Biochemist: How does a small helical binder grip a surface that mixes exposed hydrophobic side chains with loop backbone groups that could just as well bond to water?

Structural biologist: That is the problem at this site on a TIGR00725 family protein. Every structure and binding outcome here is computed, not measured.

Biochemist: The target sequence is: MGLKNKRRIAIFGAGICDDEIYQLAYEVGRLLAPKAIVYTGGLGGVMEAASKGALEAGGLTVGILPGNRAQDANPYVLVPIITSMGEARNMILVKTAEVAIAISGSYGTLSEIALALKAWKPVIGLKTWPNIEGVTYVDTPEEAVAQAFEALKVTKEQI

Our starting 75-residue minibinder is: SASPEERLDYIEIKIDILERLLDDGDDDFLDEFDDAVDNLERRLDRIKDKVDKKTVKRLKRRLKKLKKRIREMMS

A model of the two together, with the target as the first chain:
């Protein structure tokens, strides 16, 4: 229906990725869109792929940008948020999200995972930094989306 | 990278989504939607000379109407 029933889910991942990772991120975004507002850092690679998949499925896509120009957002971000905070904007992304899905990535993604775990946000890992205590690891986009919404059900039931 | 024609298609998709969200009565994001319309106008302007002019004119009209709707809902 409308936005009031959609959850806020962040996608973490690198600004450059190969085609295999791109397709995984695209599919995660596509599957999330019916039930979630998809948040990313708004740039390329995984962020772009997830935004594209979500937008093509009719979802609201939000990019939390590091700079001061909305036009820096990838073409699939509907709502760009300008911060001028550089990498520090990652904490805004973490705090806004109810759940995060980390897809592949390098040290930027690792730092986002750590920030999310410190903020008590569930983190689902897909082809990313292995063996981090607190991360729920999955092997497919379908599993990633299912586990993200499962994490939201547990949190809601604990109210 | 996306061609001008592909970028035009995604601008139209974004307009479709905004129209649907407003038709559904979603007013939690009005400030953000106002800024999003401004951004879409700029993106359209960047490619206007590289794509079909009839489509550009139609999308500009839809964006103007969206802006007016959003501003009325904000008042």
């Amino acid at each position: 229906m409308g936005l009031k029933n959609k959850r806020r889910i962040a996608i973490f991942g690198a600004g450059i990725c190969d085609d295999e990772i791109y397709q995984l991120a695209y599919e995660v975004g596509r599957l999330l869109a019916p039930k979630a507002i998809v948040y990313t850092g708004g740039l390329g690679g995984v962020m772009e792929a997830a935004s594209k998949g979500a937008l093509e499925a009719g979802g609201l896509t939000v990019g939390i940008l590091p700079g001061n120009r909305a036009q820096d957002a990838n073409p699939y971000v509907l709502v760009p948020i300008i911060t001028s905070m550089g990498e520090a904007r990652n904490m805004i992304l973490v705090k806004t999200a109810e759940v995060a899905i980390a897809i592949s990535g390098s040290y930027g993604t690792l730092s986002e995972i750590a920030l999310a775990l410190k903020a008590w946000k569930p983190v689902i890992g897909l082809k990313t930094w292995p063996n981090i205590e607190g991360v729920t690891y999955v092997d497919t986009p379908e599993e990633a989306v299912a586990q993200a919404f499962e994490a939201l059900k547990v949190t809601k039931e604990q109210i | 990278s996306a061609s001008p024609e592909e970028r035009l298609d995604y601008i139209e998709i974004k307009i479709d989504i905004l129209e649907r969200l407003l038709d559904d009565g979603d007013d939690d994001f009005l400030d953000e939607f106002d800024d999003a319309v401004d951004n879409l106008e700029r993106r359209l302007d960047r490619i206007k000379d590289k794509v079909d002019k009839k489509t550009v004119k139609r999308l500009k009209r839809r964006l103007k109407k969206l802006k007016k709707r959003i501003r009325e809902m904000m008042s």

Mutations are always in the binder. Is Lys14Asn + Glu32Asp predicted to weaken binding?

Structural biologist: Yes, greatly. Lys14, in the first helix, lies against target Leu55, Tyr76 and Leu78 and hydrogen-bonds to the backbone of Pro75 and Val77. Asparagine keeps only Pro75 and Leu78, while Asp32 still meets target Val79. Lost reach at 14 is the likelier cause.

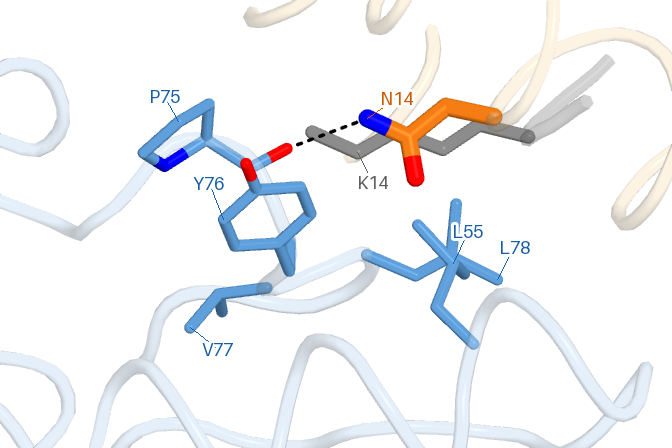
Lys14Asn near target Leu55 and Pro75 to Leu78, with the old side chain gray, the new one orange and target residues blue. Here and below, any dashes link polar atoms that lie close in one sampled model; the discussion ignores those that don't recur across predictions.

Biochemist: Should I expect Lys14Met + Ala36Ser to leave binding intact, or change it?

Structural biologist: Expect a large change for the worse. No reliable pose emerges, so the new contacts are unknown. Methionine lacks lysine's hydrogen-bonding amine, and serine puts a hydroxyl near target Leu78 and Val79; either could matter.

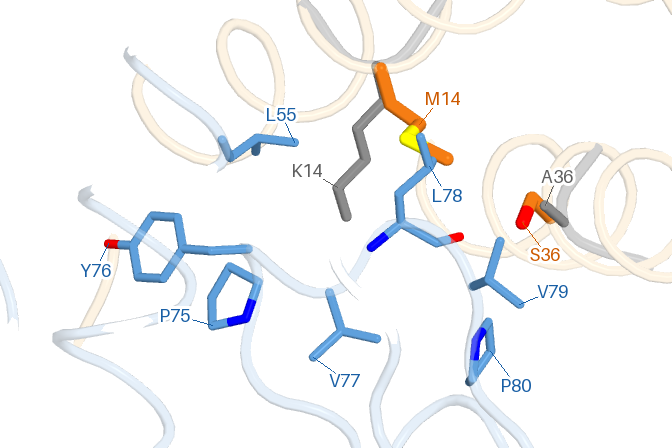
Lys14Met + Ala36Ser laid onto the earlier pose, near target Leu55 and Pro75 to Pro80.

Biochemist: Any predicted penalty from Ala2Lys + Asp24Glu?

Structural biologist: None, and no bonus either. Lys2 rests on target Tyr76, which alanine only grazed, and Glu24 brushes target Met1 and Gly2. These peripheral contacts apparently add little.

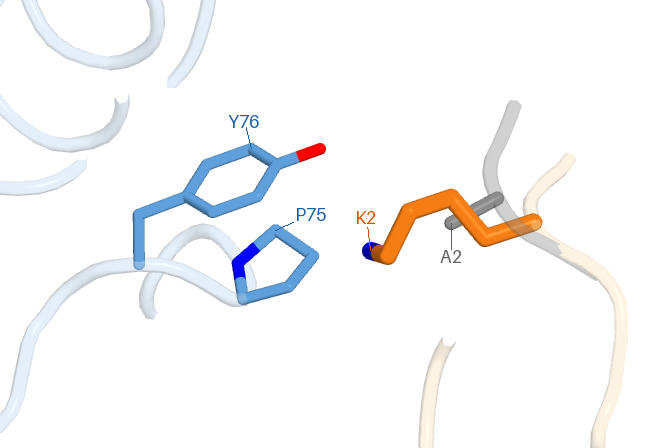
Ala2Lys beside target Pro75 and Tyr76.

Biochemist: Does Lys14Phe + Arg46Leu cost us any modelled binding?

Structural biologist: Yes, a great deal. The binder adopts another pose, with Phe14 on target Ile81 and Thr83. Position 46 makes no lasting contact either way, so I suspect the ring cannot replace lysine's backbone bonds.

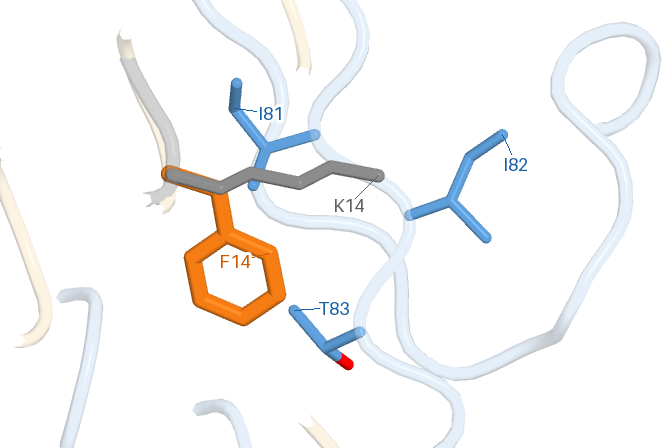
Lys14Phe near target Ile81, Ile82 and Thr83, with the old binder laid onto the new pose.

Biochemist: Might Ile13Val + Arg43Met make a weaker binder?

Structural biologist: Not weaker, just about equivalent in the prediction. Valine still reaches target Leu55. Met43, in the second helix, gives up arginine's bond to the target's Ala73 backbone, which seems dispensable.

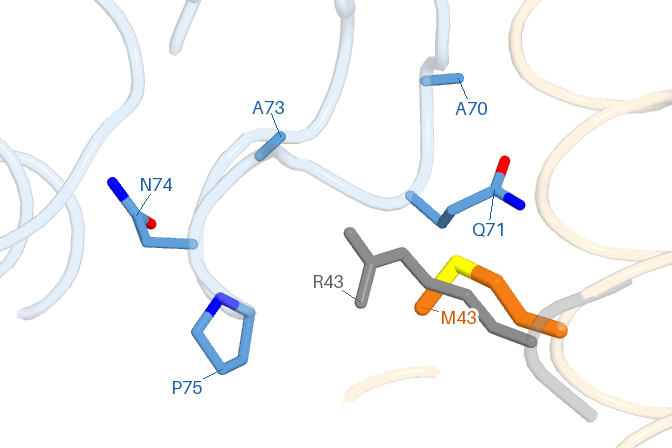
Arg43Met near target Ala70, Gln71 and Ala73 to Pro75.

Biochemist: Should I expect binding to hold or shift with Phe29Met + Asn39Leu?

Structural biologist: To shift for the better, so this variant becomes the running best. Met29, between the helices, keeps target Leu3 and Leu60 but loses Ile37. Asn39 touched only target Pro80; leucine adds Ala70 and Gln71. Binder Ala36 also settles on Leu78, and Arg43 gains backbone bonds to Gln71 and Asn74. Wider nonpolar coverage plausibly helps, though neither mutation is isolated.

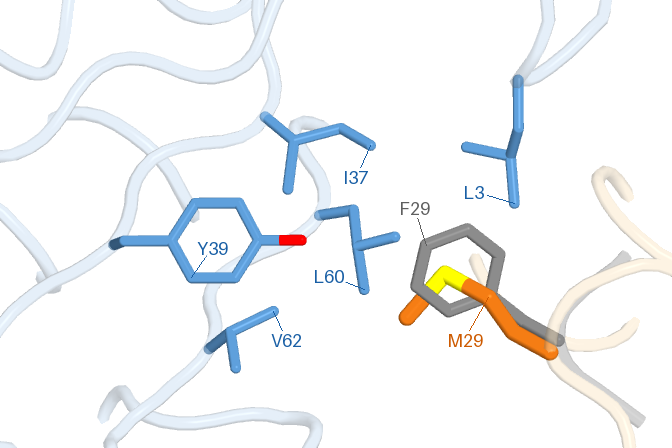
Phe29Met near target Leu3, Ile37, Tyr39, Leu60 and Val62.

Biochemist: Is there a computed penalty for Lys14Pro + Asp24Gly?

Structural biologist: Yes, a heavy one. Proline retains target Leu55 and Leu78 but loses Tyr76 and both backbone bonds. Binder Arg43 switches to bonding with Pro75 and Val77, without rescuing the variant. Both new residues may also destabilize the first helix.

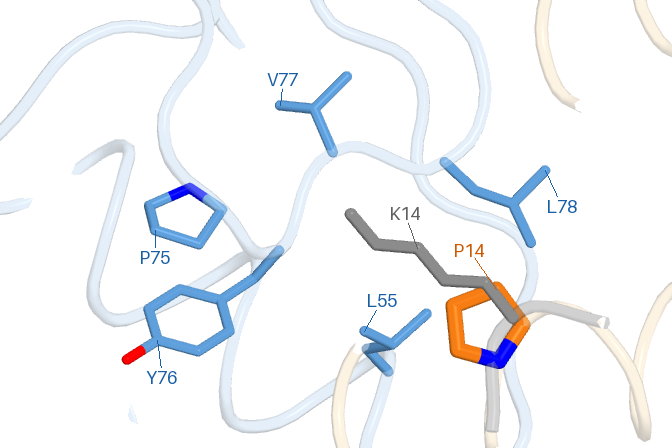
Lys14Pro beside target Leu55 and Pro75 to Leu78.

Biochemist: Does Asp28Asn + Arg42Asn cost anything?

Structural biologist: No, predicted binding holds. Loop position 28 skims target Lys4 with or without its charge, and Asn42 sits closer against target Gln71 than arginine did, to no evident benefit.

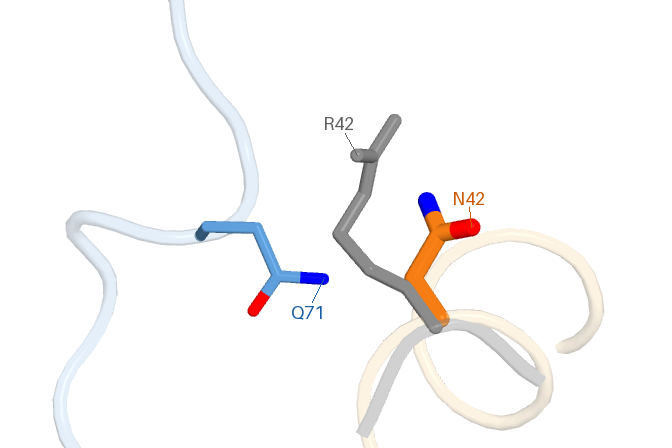
Arg42Asn beside target Gln71.

Biochemist: Could you tell me whether Ile17Thr + Arg43Phe weakens the modelled binding?

Structural biologist: It does, severely. Ile17 spans target Leu55, Gly58 and Leu78; the smaller, polar threonine keeps only Leu78. Phe43 leans on target Gln71 without arginine's bonds, and binder Ala36 and Leu39 lose contacts. Methionine was tolerated at 43 earlier, so I suspect position 17, without clearing the phenylalanine.

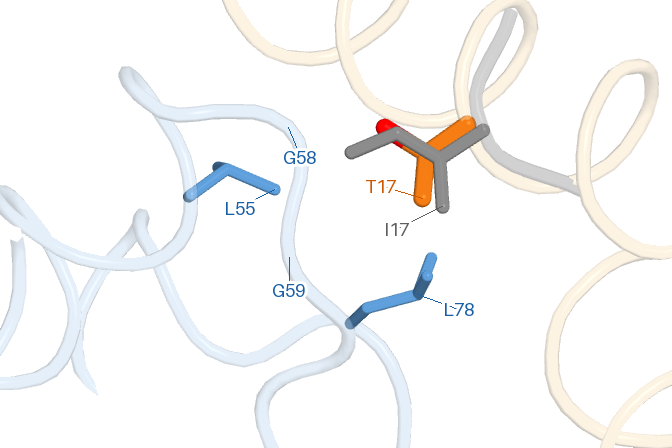
Ile17Thr among target Leu55, Gly58, Gly59 and Leu78.

Biochemist: Would you expect Asp26Phe + Ala36Phe to preserve binding or alter it?

Structural biologist: To alter it, much for the worse. Phe26 trades aspartate's bond to the target's Leu3 backbone for packing against Leu3, Ile37 and Leu60, while binder Met29 leaves that patch. Phe36 meets target Leu78 and Pro80 but loses Val79. The rings seem to disrupt an existing fit.

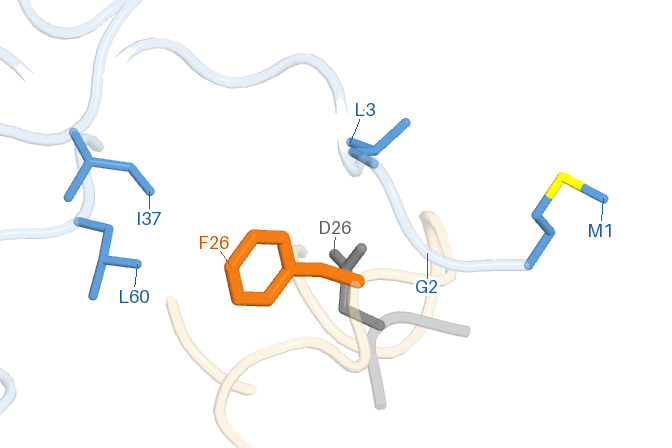
Asp26Phe near target Met1 to Leu3, Ile37 and Leu60.

Biochemist: Any penalty from Asp28Gln + Arg42Thr?

Structural biologist: Neither penalty nor bonus is predicted. Gln28 grazes target Leu3 and Lys4, and Thr42 grazes Gln71, about as lightly as their predecessors touched the target.

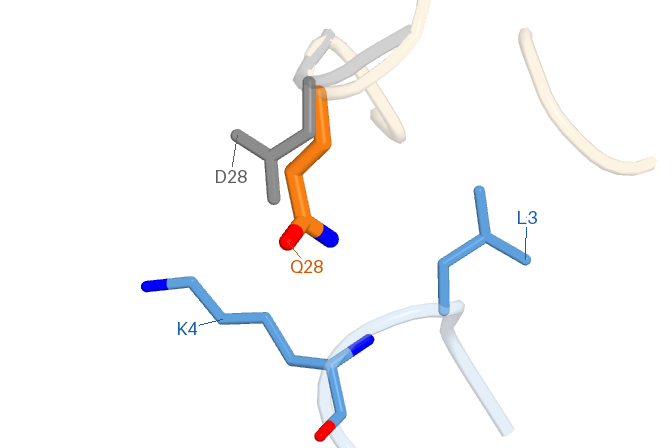
Asp28Gln beside target Leu3 and Lys4.

Biochemist: Do we lose predicted binding with Arg20Leu + Leu39Gln?

Structural biologist: Yes, a lot, and the pose changes. Arg20 bonded to the target's Gly58 backbone; leucine cannot, and lands on Ile92, Lys95 and Thr96. Polar Gln39 makes no stable contact. Two possible anchors go together, so I cannot divide the blame.

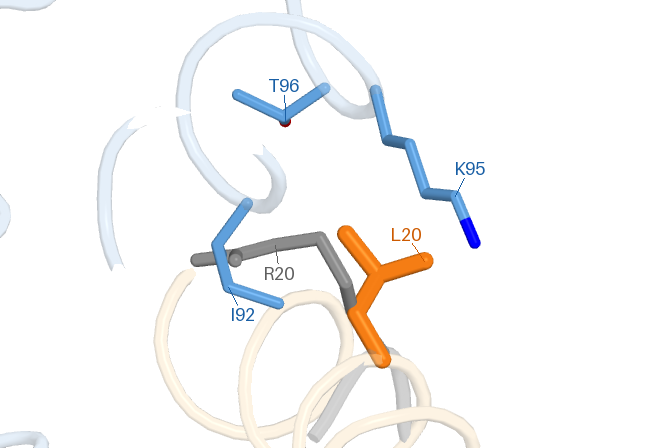
Arg20Leu near target Ile92, Lys95 and Thr96, with the old binder laid onto the new pose.

Biochemist: I wonder whether Leu18Ala + Phe33Leu gives a weaker binder.

Structural biologist: Yes, weaker in the model. Ala18 no longer reaches target Leu78, Leu33 hardly meets Val79 where phenylalanine sat against it, and binder Met29 loses Leu60. Smaller side chains probably leave this hydrophobic surface underfilled.

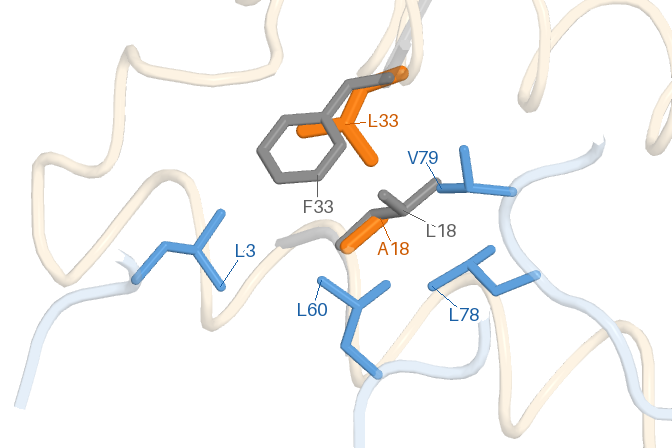
Leu18Ala + Phe33Leu near target Leu3, Leu60, Leu78 and Val79.

Biochemist: Should I expect Asp35Arg + Leu39Phe to leave binding as it is?

Structural biologist: Yes, essentially intact. Phe39 keeps target Ala70 and Pro80, though not Gln71, and Arg35 loses only a faint touch on Pro80. Binder Arg43 drops its Gln71 and Asn74 bonds, again suggesting they matter little.

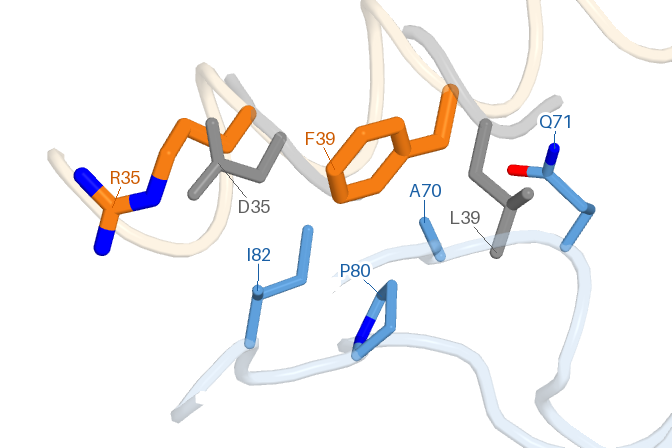
Asp35Arg + Leu39Phe near target Ala70, Gln71, Pro80 and Ile82.

Biochemist: Does Ala2Leu + Arg42Trp carry a penalty?

Structural biologist: None; it brings a predicted bonus and becomes the running best. Leu2 covers target Pro75 and Tyr76, where alanine had no lasting contact, and Trp42 lies against Gln71, which arginine only brushed. Added burial could explain it, despite binder Arg43 losing two bonds.

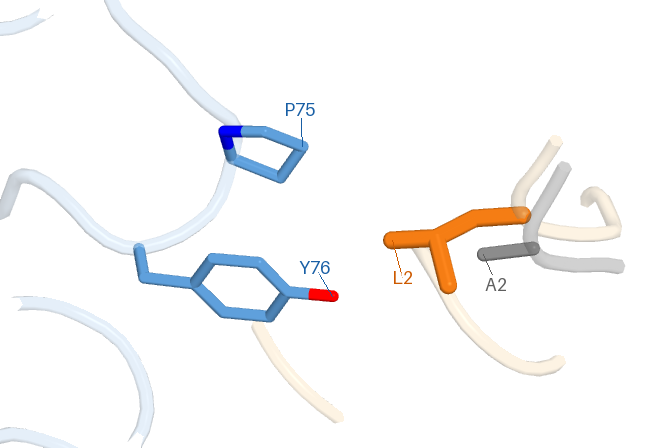
Ala2Leu beside target Pro75 and Tyr76.

Biochemist: Does Tyr10Gln + Trp42Met cost us anything?

Structural biologist: Yes, predicted binding falls. Tyr10, in the first helix, hydrogen-bonds to target Glu56 and presses against it and Tyr76; glutamine keeps only Tyr76. Met42 still contacts Gln71, which points toward the lost tyrosine.

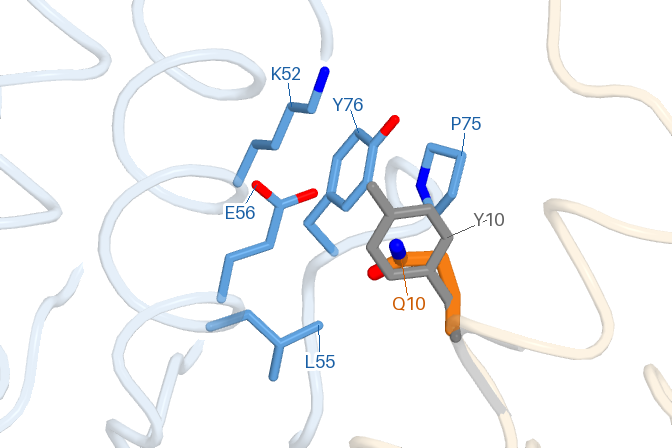
Tyr10Gln near target Lys52, Leu55, Glu56, Pro75 and Tyr76.

Biochemist: Might Phe33Trp + Leu39Ile weaken binding?

Structural biologist: Yes, sharply, by prediction. Phe33 nestles against target Leu3, Leu60 and Val79; tryptophan only skims the latter two. Binder Met29 and Ala36 lose contacts too, and Ile39 loses target Gln71. Phe39 lost that contact harmlessly, so an oversized ring at 33 seems likelier, though isoleucine's branching could contribute.

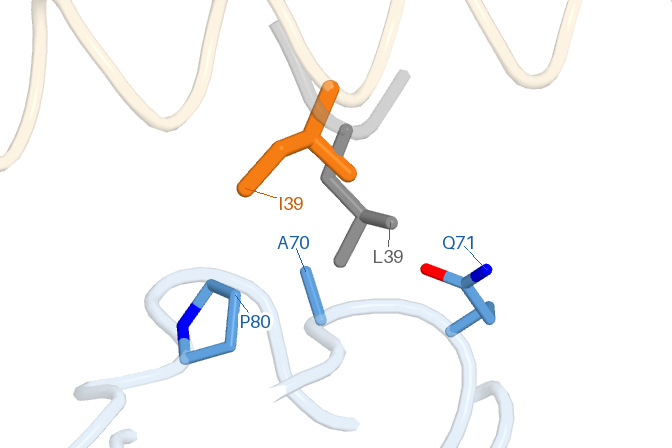
Leu39Ile near target Ala70, Gln71 and Pro80.

Biochemist: Should I expect Asp28Glu + Trp42Asp to change binding?

Structural biologist: No, expect it to stay about level. Contacts with target Lys4 and Gln71 both loosen, while binder Arg43 regains two backbone bonds. Tryptophan looks dispensable, hinting that Leu2 supplied the earlier gain, although Arg43 may be compensating.

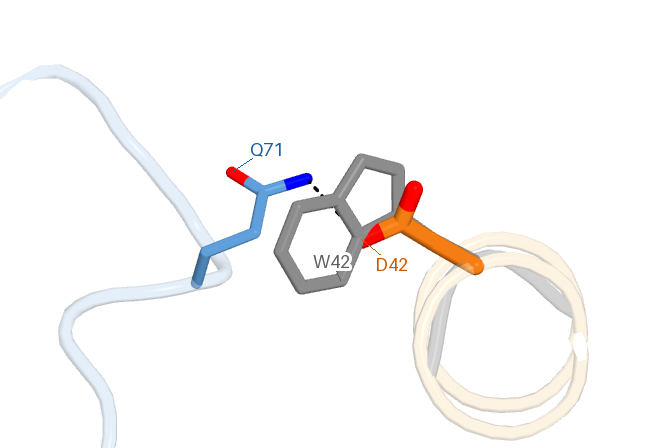
Trp42Asp beside target Gln71.

Biochemist: Which design comes out best overall?

Structural biologist: The one carrying Ala2Leu + Phe29Met + Asn39Leu + Arg42Trp, with a confidently modelled interface and far better predicted binding than the start: SLSPEERLDYIEIKIDILERLLDDGDDDMLDEFDDAVDLLEWRLDRIKDKVDKKTVKRLKRRLKKLKKRIREMMS

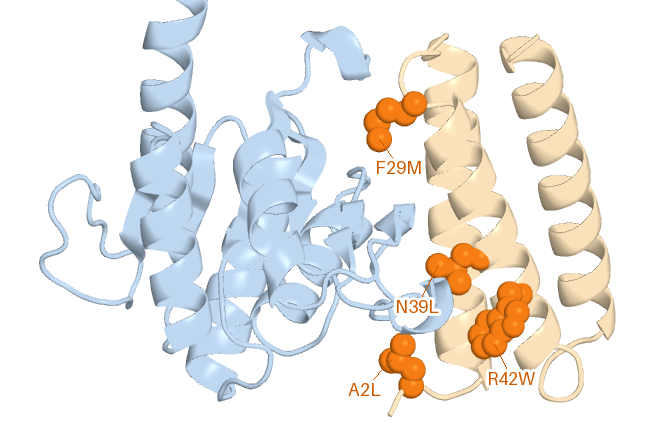
The final complex, target pale blue and binder pale orange, with side chains that differ from the start as orange spheres.

Biochemist: So what does this target want from a binder?

Structural biologist: Mutations came in pairs, so individual roles are inferences, but the predictions favor fitted hydrophobic packing with well-placed hydrogen bonds. Binder Lys14 supplies both, reaching across target Leu55 and Leu78 to the Pro75 and Val77 backbone. They also favor keeping Tyr10 on target Glu56, and probably Arg20 and Asp26 on the target's backbone.

For packing, they favor binder Ile17 and Leu18 over target Leu78, Met29 and Phe33 against Leu3 and Leu60, a small alanine at 36, leucine or phenylalanine at 39 over Ala70 and Pro80, and Leu2 on Pro75 and Tyr76. Binder positions 28 and 42 accept varied side chains. The predictions argue against replacing Lys14, shrinking the central hydrophobic residues or making them polar, and forcing larger rings into positions 26, 33 and 36.